The target is a calcium-binding protein from Cytophagales.

Target sequence: MLSEEEIEQKIYDEIIVDCYDELEASAGWYNYLEENLLFPFKATAQLKKRAGSTELQEVEILGLASRPEDFTGKDFNLQMQSGDYIFPVAYSQLSNLRASPETLEAFTVWDYWVRK

Starting binder sequence: HPPSKEERHRRERRRLRDQTPEERERDRREFLQEQLRTLQRYVELGENPIAIQEFGDEIEELIEKDGALTEESRRRLLERLERIRQRHEELERQ

A model of the two together, with the target as the first chain:
Amino acid sequence: MLSEEEIEQKIYDEIIVDCYDELEASAGWYNYLEENLLFPFKATAQLKKRAGSTELQEVEILGLASRPEDFTGKDFNLQMQSGDYIFPVAYSQLSNLRASPETLEAFTVWDYWVRK
Amino acid sequence: HPPSKEERHRRERRRLRDQTPEERERDRREFLQEQLRTLQRYVELGENPIAIQEFGDEIEELIEKDGALTEESRRRLLERLERIRQRHEELERQ
Repeated sequence: MLSEEEIEQKIYDEIIVDCYDELEASAGWYNYLEENLLFPFKATAQLKKRAGSTELQEVEILGLASRPEDFTGKDFNLQMQSGDYIFPVAYSQLSNLRASPETLEAFTVWDYWVRK
Repeated sequence: HPPSKEERHRRERRRLRDQTPEERERDRREFLQEQLRTLQRYVELGENPIAIQEFGDEIEELIEKDGALTEESRRRLLERLERIRQRHEELERQ
């Protein structure tokens, strides 16, 4: 379990080191997550119906769906499989992640970054 | 020798930095067009209408929030999405 100090070192000394602008930092995050998220893993997805209500579904997460330039905000997309369909879902729509310790650590580092 | 992970990452960061607005717009448009083609394929298969609606809503959000698209490309992508949604509704009535 990483301390806040260890998380900050990982971010500023590894993930976005030598980045000069927003797009470079985004690519740094893409590279870190692409290397450290281990797929597949299971999660609970909060999915919206057309009428505005929501439904919780058990899904499998297969990979990143966001491109290197898509990590400039507070969210990104993952490739989700639900039954026979594979489509992107936002990370913020997921809960109850059943993933490797390495994957959960990587998500913790991202969560720290976007909350500050 | 193949480039190291660090070298590959630096190369990708430089590519993004050096990309023209026109190149970035084209890449985003092509990505979103592929998502629409996939949605259309799922609509014609006709299984799991809730998942099809969810995918369409996700594509709409991606199009609306994309900062690299021109307004003309955004409009055209949304029009194509609307036609796919209308086709889905037609098939659901059958």

All structures and outcomes here are a structural model's predictions, plausible but never checked by measurement.

## Design 1: Glu58Ile

Does Glu58Ile, in the binder's helix 3, make it bind more or less avidly than the starting baseline?

Prediction: More avidly. Both side chains rest on the target's Pro88, but nonpolar isoleucine probably suits that ring better than a charged group. The binder's Glu54 also gains hydrogen bonds to the target's Gln93 and Lys48 backbone. This design becomes the baseline.

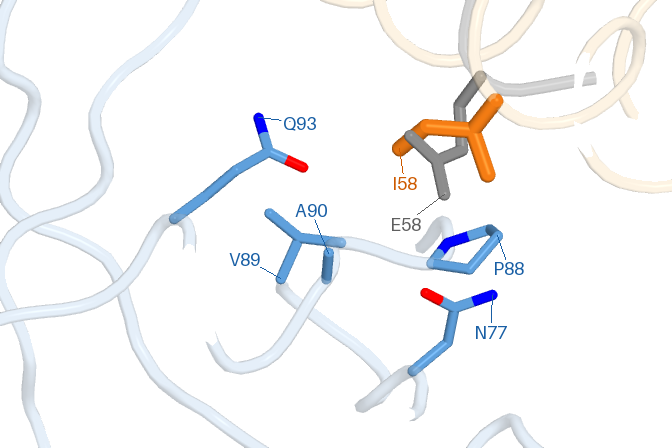
Glu58Ile, with the old side chain gray, the new one orange, and target residues including Pro88 and Val89 blue. These views use one predicted model apiece and draw its polar contacts as dashes; the discussion ignores those that don't recur across predictions.

## Design 2: Ile50Arg

Would the binder bind better or worse after Ile50Arg in helix 3?

Prediction: Worse. Isoleucine lies against the target's Lys49, whereas arginine forms a salt bridge with the target's Glu55. The new charge pair apparently does not repay the lost packing.

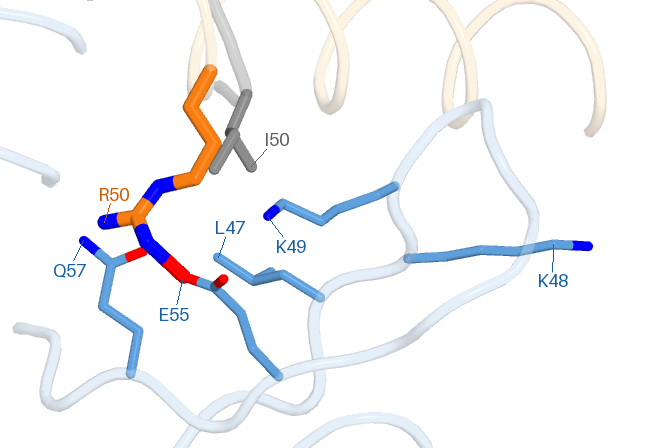
Ile50Arg near the target's Lys49 and Glu55.

## Design 3: Phe55Ile

Compared with the baseline, does Phe55Ile in helix 3 improve binding?

Prediction: No, binding declines. Phenylalanine spans the target's Phe87 and Pro88, while isoleucine reaches only Phe87, and neighboring binder residues lose contacts too. This nonpolar patch seems to need the broad ring.

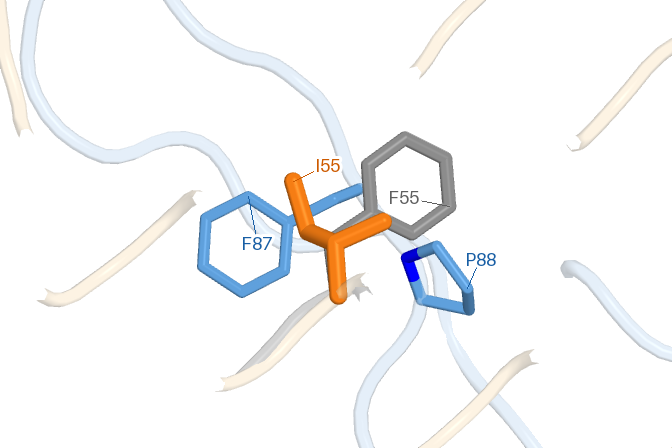
Phe55Ile beside the target's Phe87 and Pro88.

## Design 4: Arg24Lys

Is binding better after Arg24Lys in helix 2, or not?

Prediction: It's worse. Both residues are positive and only graze the target's Leu23, so the contacts do not explain the decline.

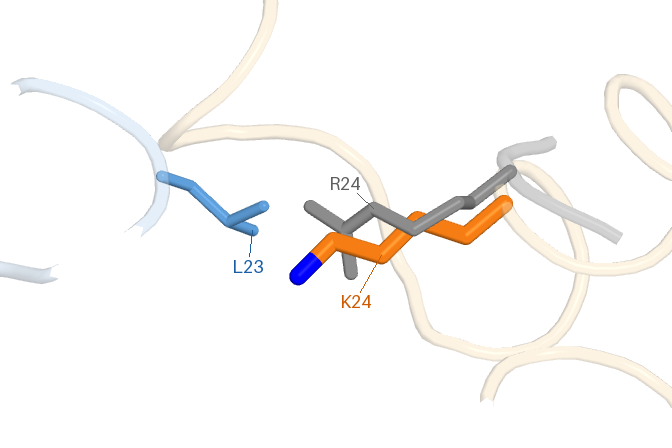
Arg24Lys with the target's Leu23.

## Design 5: Tyr42Glu

Would Tyr42Glu in helix 2 count as an affinity-maturing change?

Prediction: No, it erodes affinity severely. Tyrosine leans on the target's Tyr85 and hydrogen-bonds to the backbone of its Ile86. With glutamate, the binder cannot be placed reliably, probably because both the ring and the hydrogen-bond donor are gone.

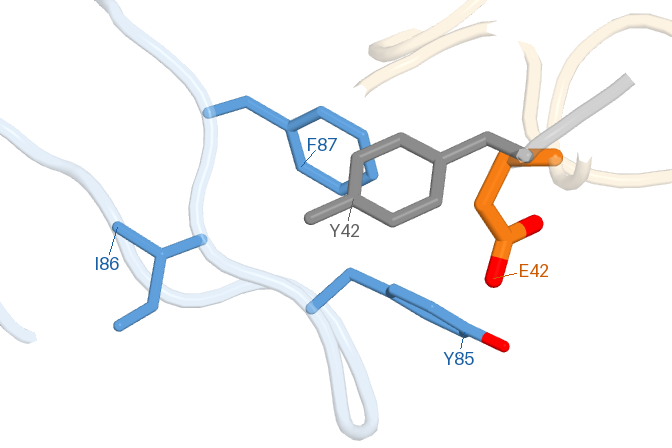
Tyr42Glu with the target's Tyr85, Ile86 and Phe87.

## Design 6: Leu45Phe

Does the Leu45Phe variant bind more or less avidly than the baseline?

Prediction: Far less avidly. Leucine, at the end of helix 2, just brushes the target's Tyr85. Phenylalanine leaves the binding arrangement uncertain, perhaps because its rigid ring does not fit.

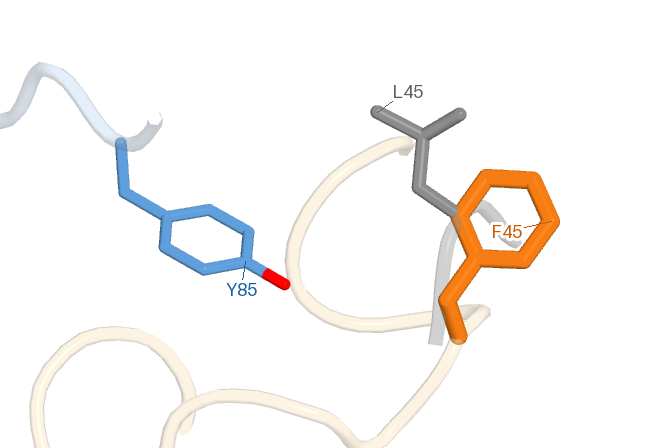
Leu45Phe beside the target's Tyr85.

## Design 7: Phe31Leu

Would binding be better or worse after Phe31Leu in helix 2?

Prediction: Worse. Leucine still meets the target's Arg67, but a flat aromatic face can attract arginine's positive group in a way leucine cannot, which may account for the loss.

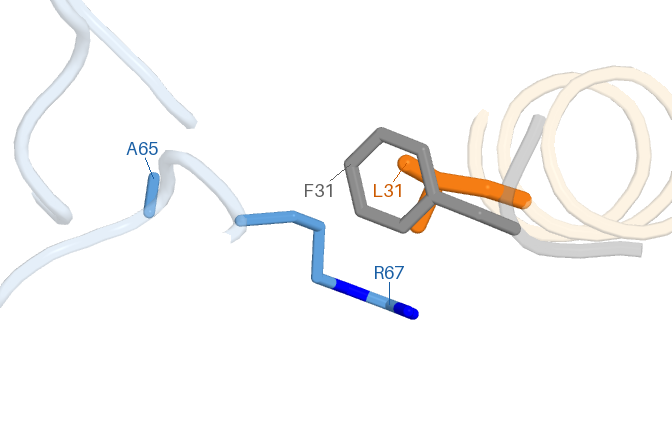
Phe31Leu near the target's Ala65 and Arg67.

## Design 8: Arg24Glu

Does the Arg24Glu version improve on the baseline's binding?

Prediction: No, binding declines sharply. Arginine's faint touch on the target's Leu23 disappears, and glutamate finds no lasting partner. Nearby target acids may repel it, though charge cannot be everything, since lysine also falls short.

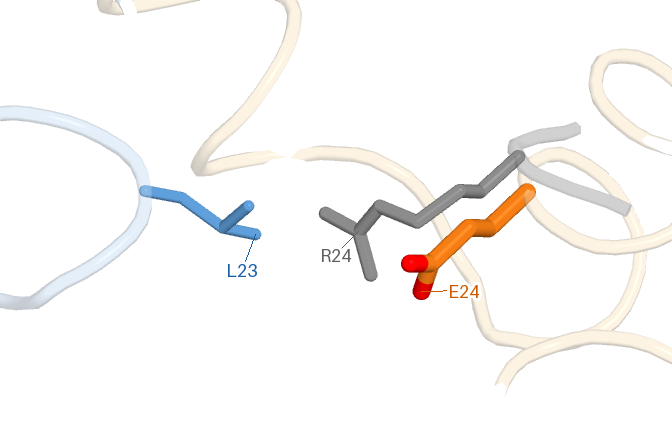
Arg24Glu with the target's Leu23.

## Design 9: Arg13Lys

Is binding better after Arg13Lys in helix 1, or not?

Prediction: Not better; about unchanged. Arginine's hydrogen bond to the target's Val17 backbone gives way to lysine's contact with the target's Ala27, apparently an even trade. The baseline keeps arginine.

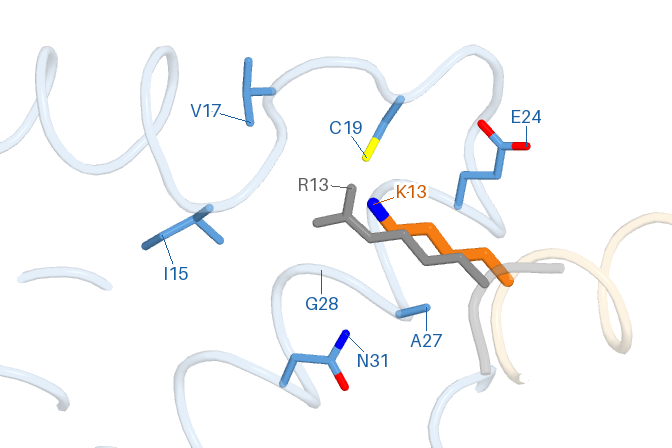
Arg13Lys among target residues including Val17, Glu24 and Ala27.

## Design 10: Glu12Asp

Would Glu12Asp in helix 1 mature affinity?

Prediction: No, affinity stays roughly flat. Glutamate reaches the target's Pro68, while the shorter aspartate holds no consistent contact. This suggests that the glutamate contributes little.

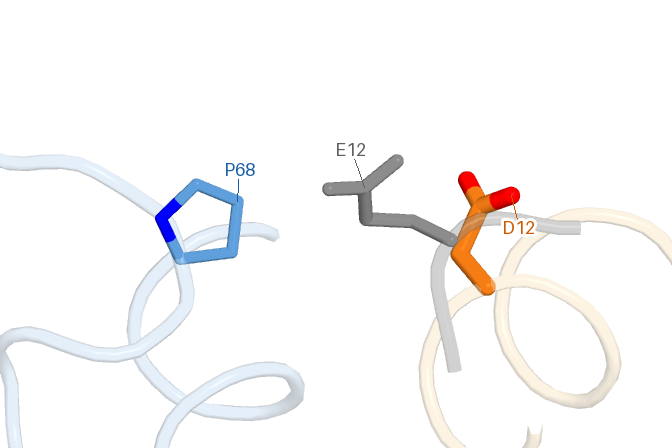
Glu12Asp near the target's Pro68.

## Design 11: Asn48Asp

Does the Asn48Asp variant bind more or less avidly than the baseline?

Prediction: Much less avidly. Asparagine, in the loop before helix 3, sits against the target's Tyr85; with aspartate, no dependable complex emerges. Their shapes are alike, so the added charge or the lost hydrogen-bond donor is the likely cause.

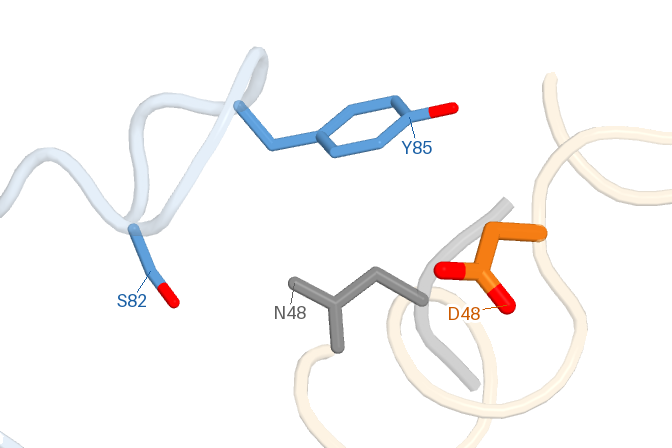
Asn48Asp with the target's Ser82 and Tyr85.

## Design 12: Glu12Val

Would the binder bind better or worse after Glu12Val?

Prediction: Better. Valine keeps the contact with the target's Pro68, and the binder's His9 gains a backbone hydrogen bond to the target's Asn31. A nonpolar group probably suits the proline better than either acid does. Glu12Val joins Glu58Ile in the baseline.

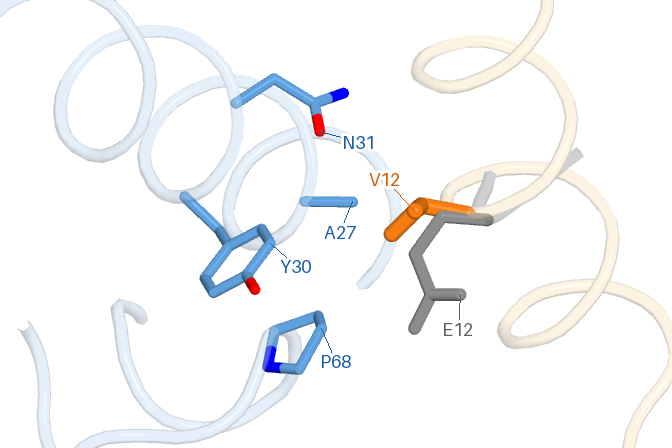
Glu12Val near the target's Tyr30, Asn31 and Pro68.

## Design 13: Phe31Tyr

Compared with the baseline, does Phe31Tyr improve binding?

Prediction: No, binding is on a par. Either ring lies against the target's Arg67. Given leucine's decline, aromatic character seems to be what matters. Phenylalanine stays.

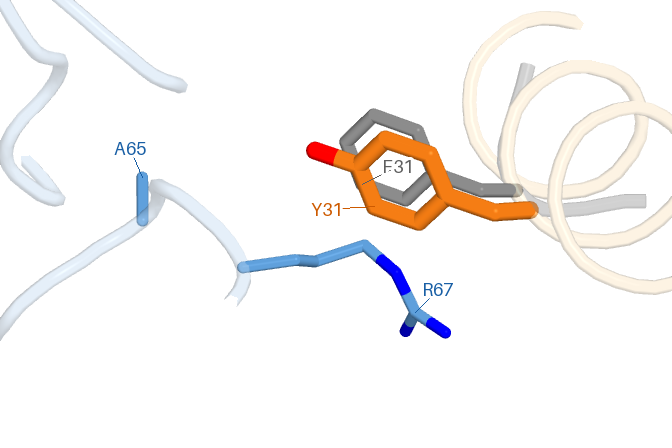
Phe31Tyr near the target's Ala65 and Arg67.

## Design 14: Glu47Tyr

Is binding better after Glu47Tyr, in the loop before helix 3, or not?

Prediction: It's worse. Tyrosine removes a negative charge near the target's Asp84 and still touches its Tyr85. However, backbone hydrogen bonds from binder positions 42 and 47 to Tyr85 vanish, suggesting a disturbed loop that outweighs the relief.

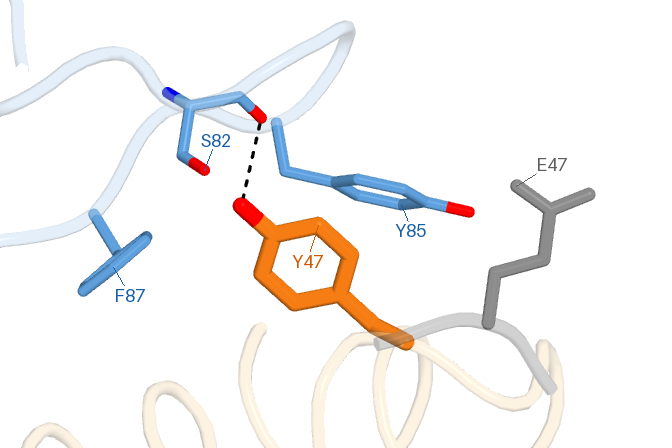
Glu47Tyr with the target's Ser82, Tyr85 and Phe87.

## Design 15: Gly46Leu

Would Gly46Leu, in the same loop, be an affinity-maturing change?

Prediction: No, it erodes affinity greatly. Glycine only skims the target's Tyr85, yet with leucine the binder's placement becomes doubtful. The turn may need backbone angles that only glycine adopts easily.

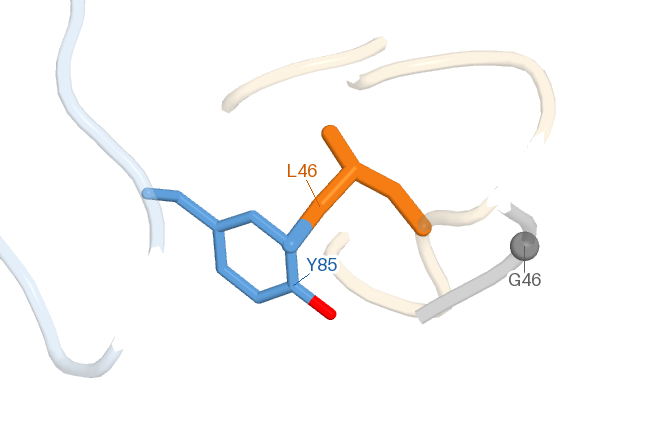
Gly46Leu beside the target's Tyr85.

## Design 16: Arg17Leu

Does Arg17Leu in helix 1 make the binder hold on more or less avidly?

Prediction: About equally. Leucine touches the target's Glu24 but cannot keep arginine's salt bridge to it. The binder's Arg13 takes up that pairing, which may compensate. Arginine stays.

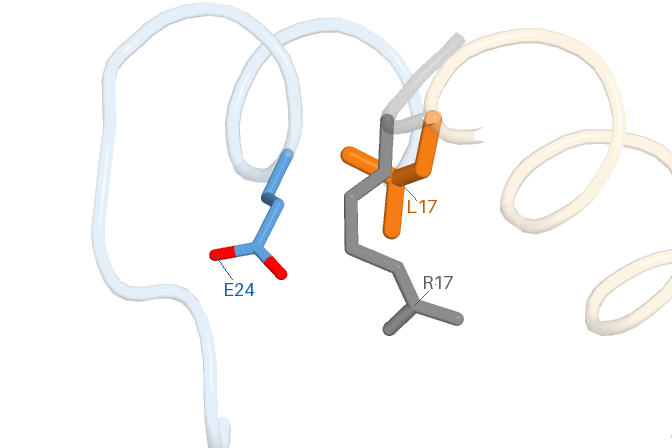
Arg17Leu with the target's Glu24.

## Design 17: Ile52Tyr

Would binding be better or worse after Ile52Tyr in helix 3?

Prediction: Far worse. Isoleucine nestles against the target's Tyr85, whereas tyrosine yields no trustworthy bound structure. The larger side chain may crowd this spot or upset the binder's own fold.

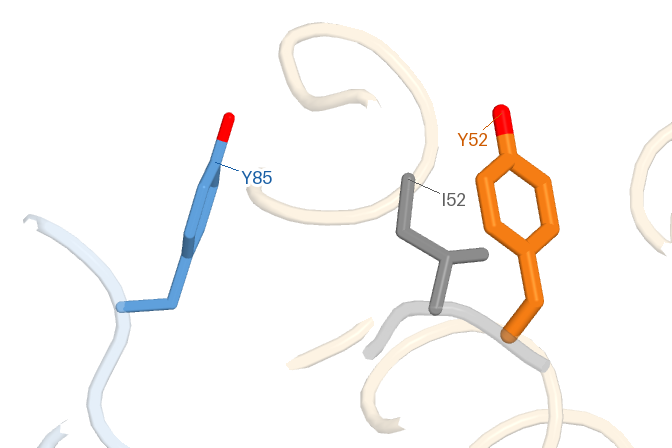
Ile52Tyr beside the target's Tyr85.

## Design 18: Asp57Asn

Does Asp57Asn in helix 3 improve on the baseline's binding?

Prediction: No, binding is comparable. Aspartate has no stable partner and asparagine scarcely reaches the target's Lys48, so the position looks peripheral. Aspartate stays.

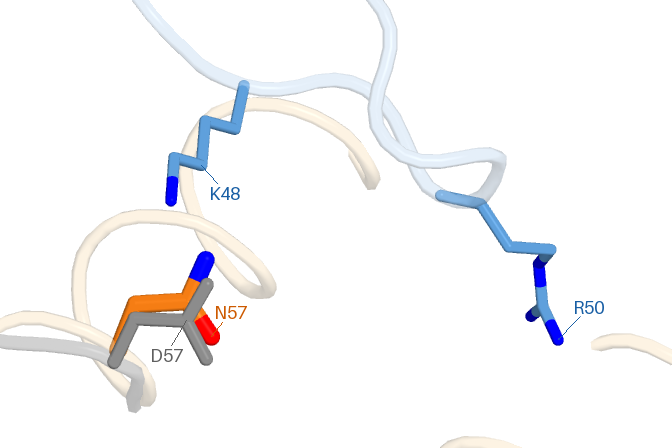
Asp57Asn near the target's Lys48 and Arg50.

## Design 19: Glu54Asn

Is binding better after Glu54Asn in helix 3, or not?

Prediction: Yes, far better. Asparagine keeps the contact with the target's Leu47 and the hydrogen bond to its Gln93, but lets go of its Phe87 and Lys48. The binder's Tyr42 now settles against the target's Ile86 and Phe87, while some links to Tyr85 disappear. A shorter, neutral side chain may seat the binder better on this largely nonpolar patch. The change is kept.

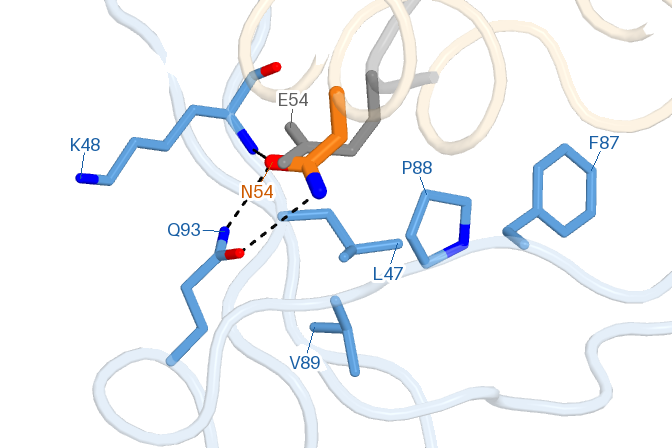
Glu54Asn among target residues including Leu47, Phe87 and Gln93.

## What does this target want from a binder?

The best design combines Glu58Ile, Glu12Val and Glu54Asn, and is predicted to bind far better than the start.

Final sequence: HPPSKEERHRRVRRRLRDQTPEERERDRREFLQEQLRTLQRYVELGENPIAIQNFGDIIEELIEKDGALTEESRRRLLERLERIRQRHEELERQ

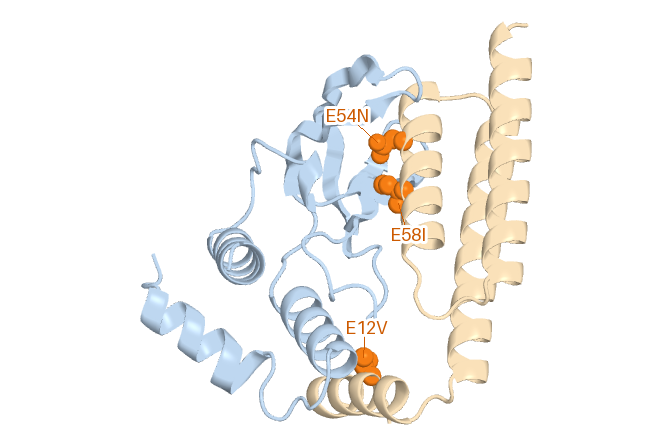
The final complex, with the target pale blue, the binder pale orange and the side chains that differ from the start as orange spheres.

The predictions favor a binder that covers the target's strand from Tyr85 to Val89 with aromatic and nonpolar side chains, here Tyr42, Phe55 and Ile58. Alongside these, they favor isoleucine at binder position 50 and a short, neutral hydrogen-bonding residue at 54. Around the target's Arg67 and Pro68, they prefer an aromatic ring at binder position 31 and valine at 12. Arginine is preferred at binder position 24, for unclear reasons, while the changes tried at 13, 17 and 57 matter little.

The main things to avoid lie around the target's Tyr85: larger side chains at binder positions 45, 46 and 52, and acids at 42 and 48, all sharply weaken predicted binding. An acid at binder position 24 is likewise disfavored.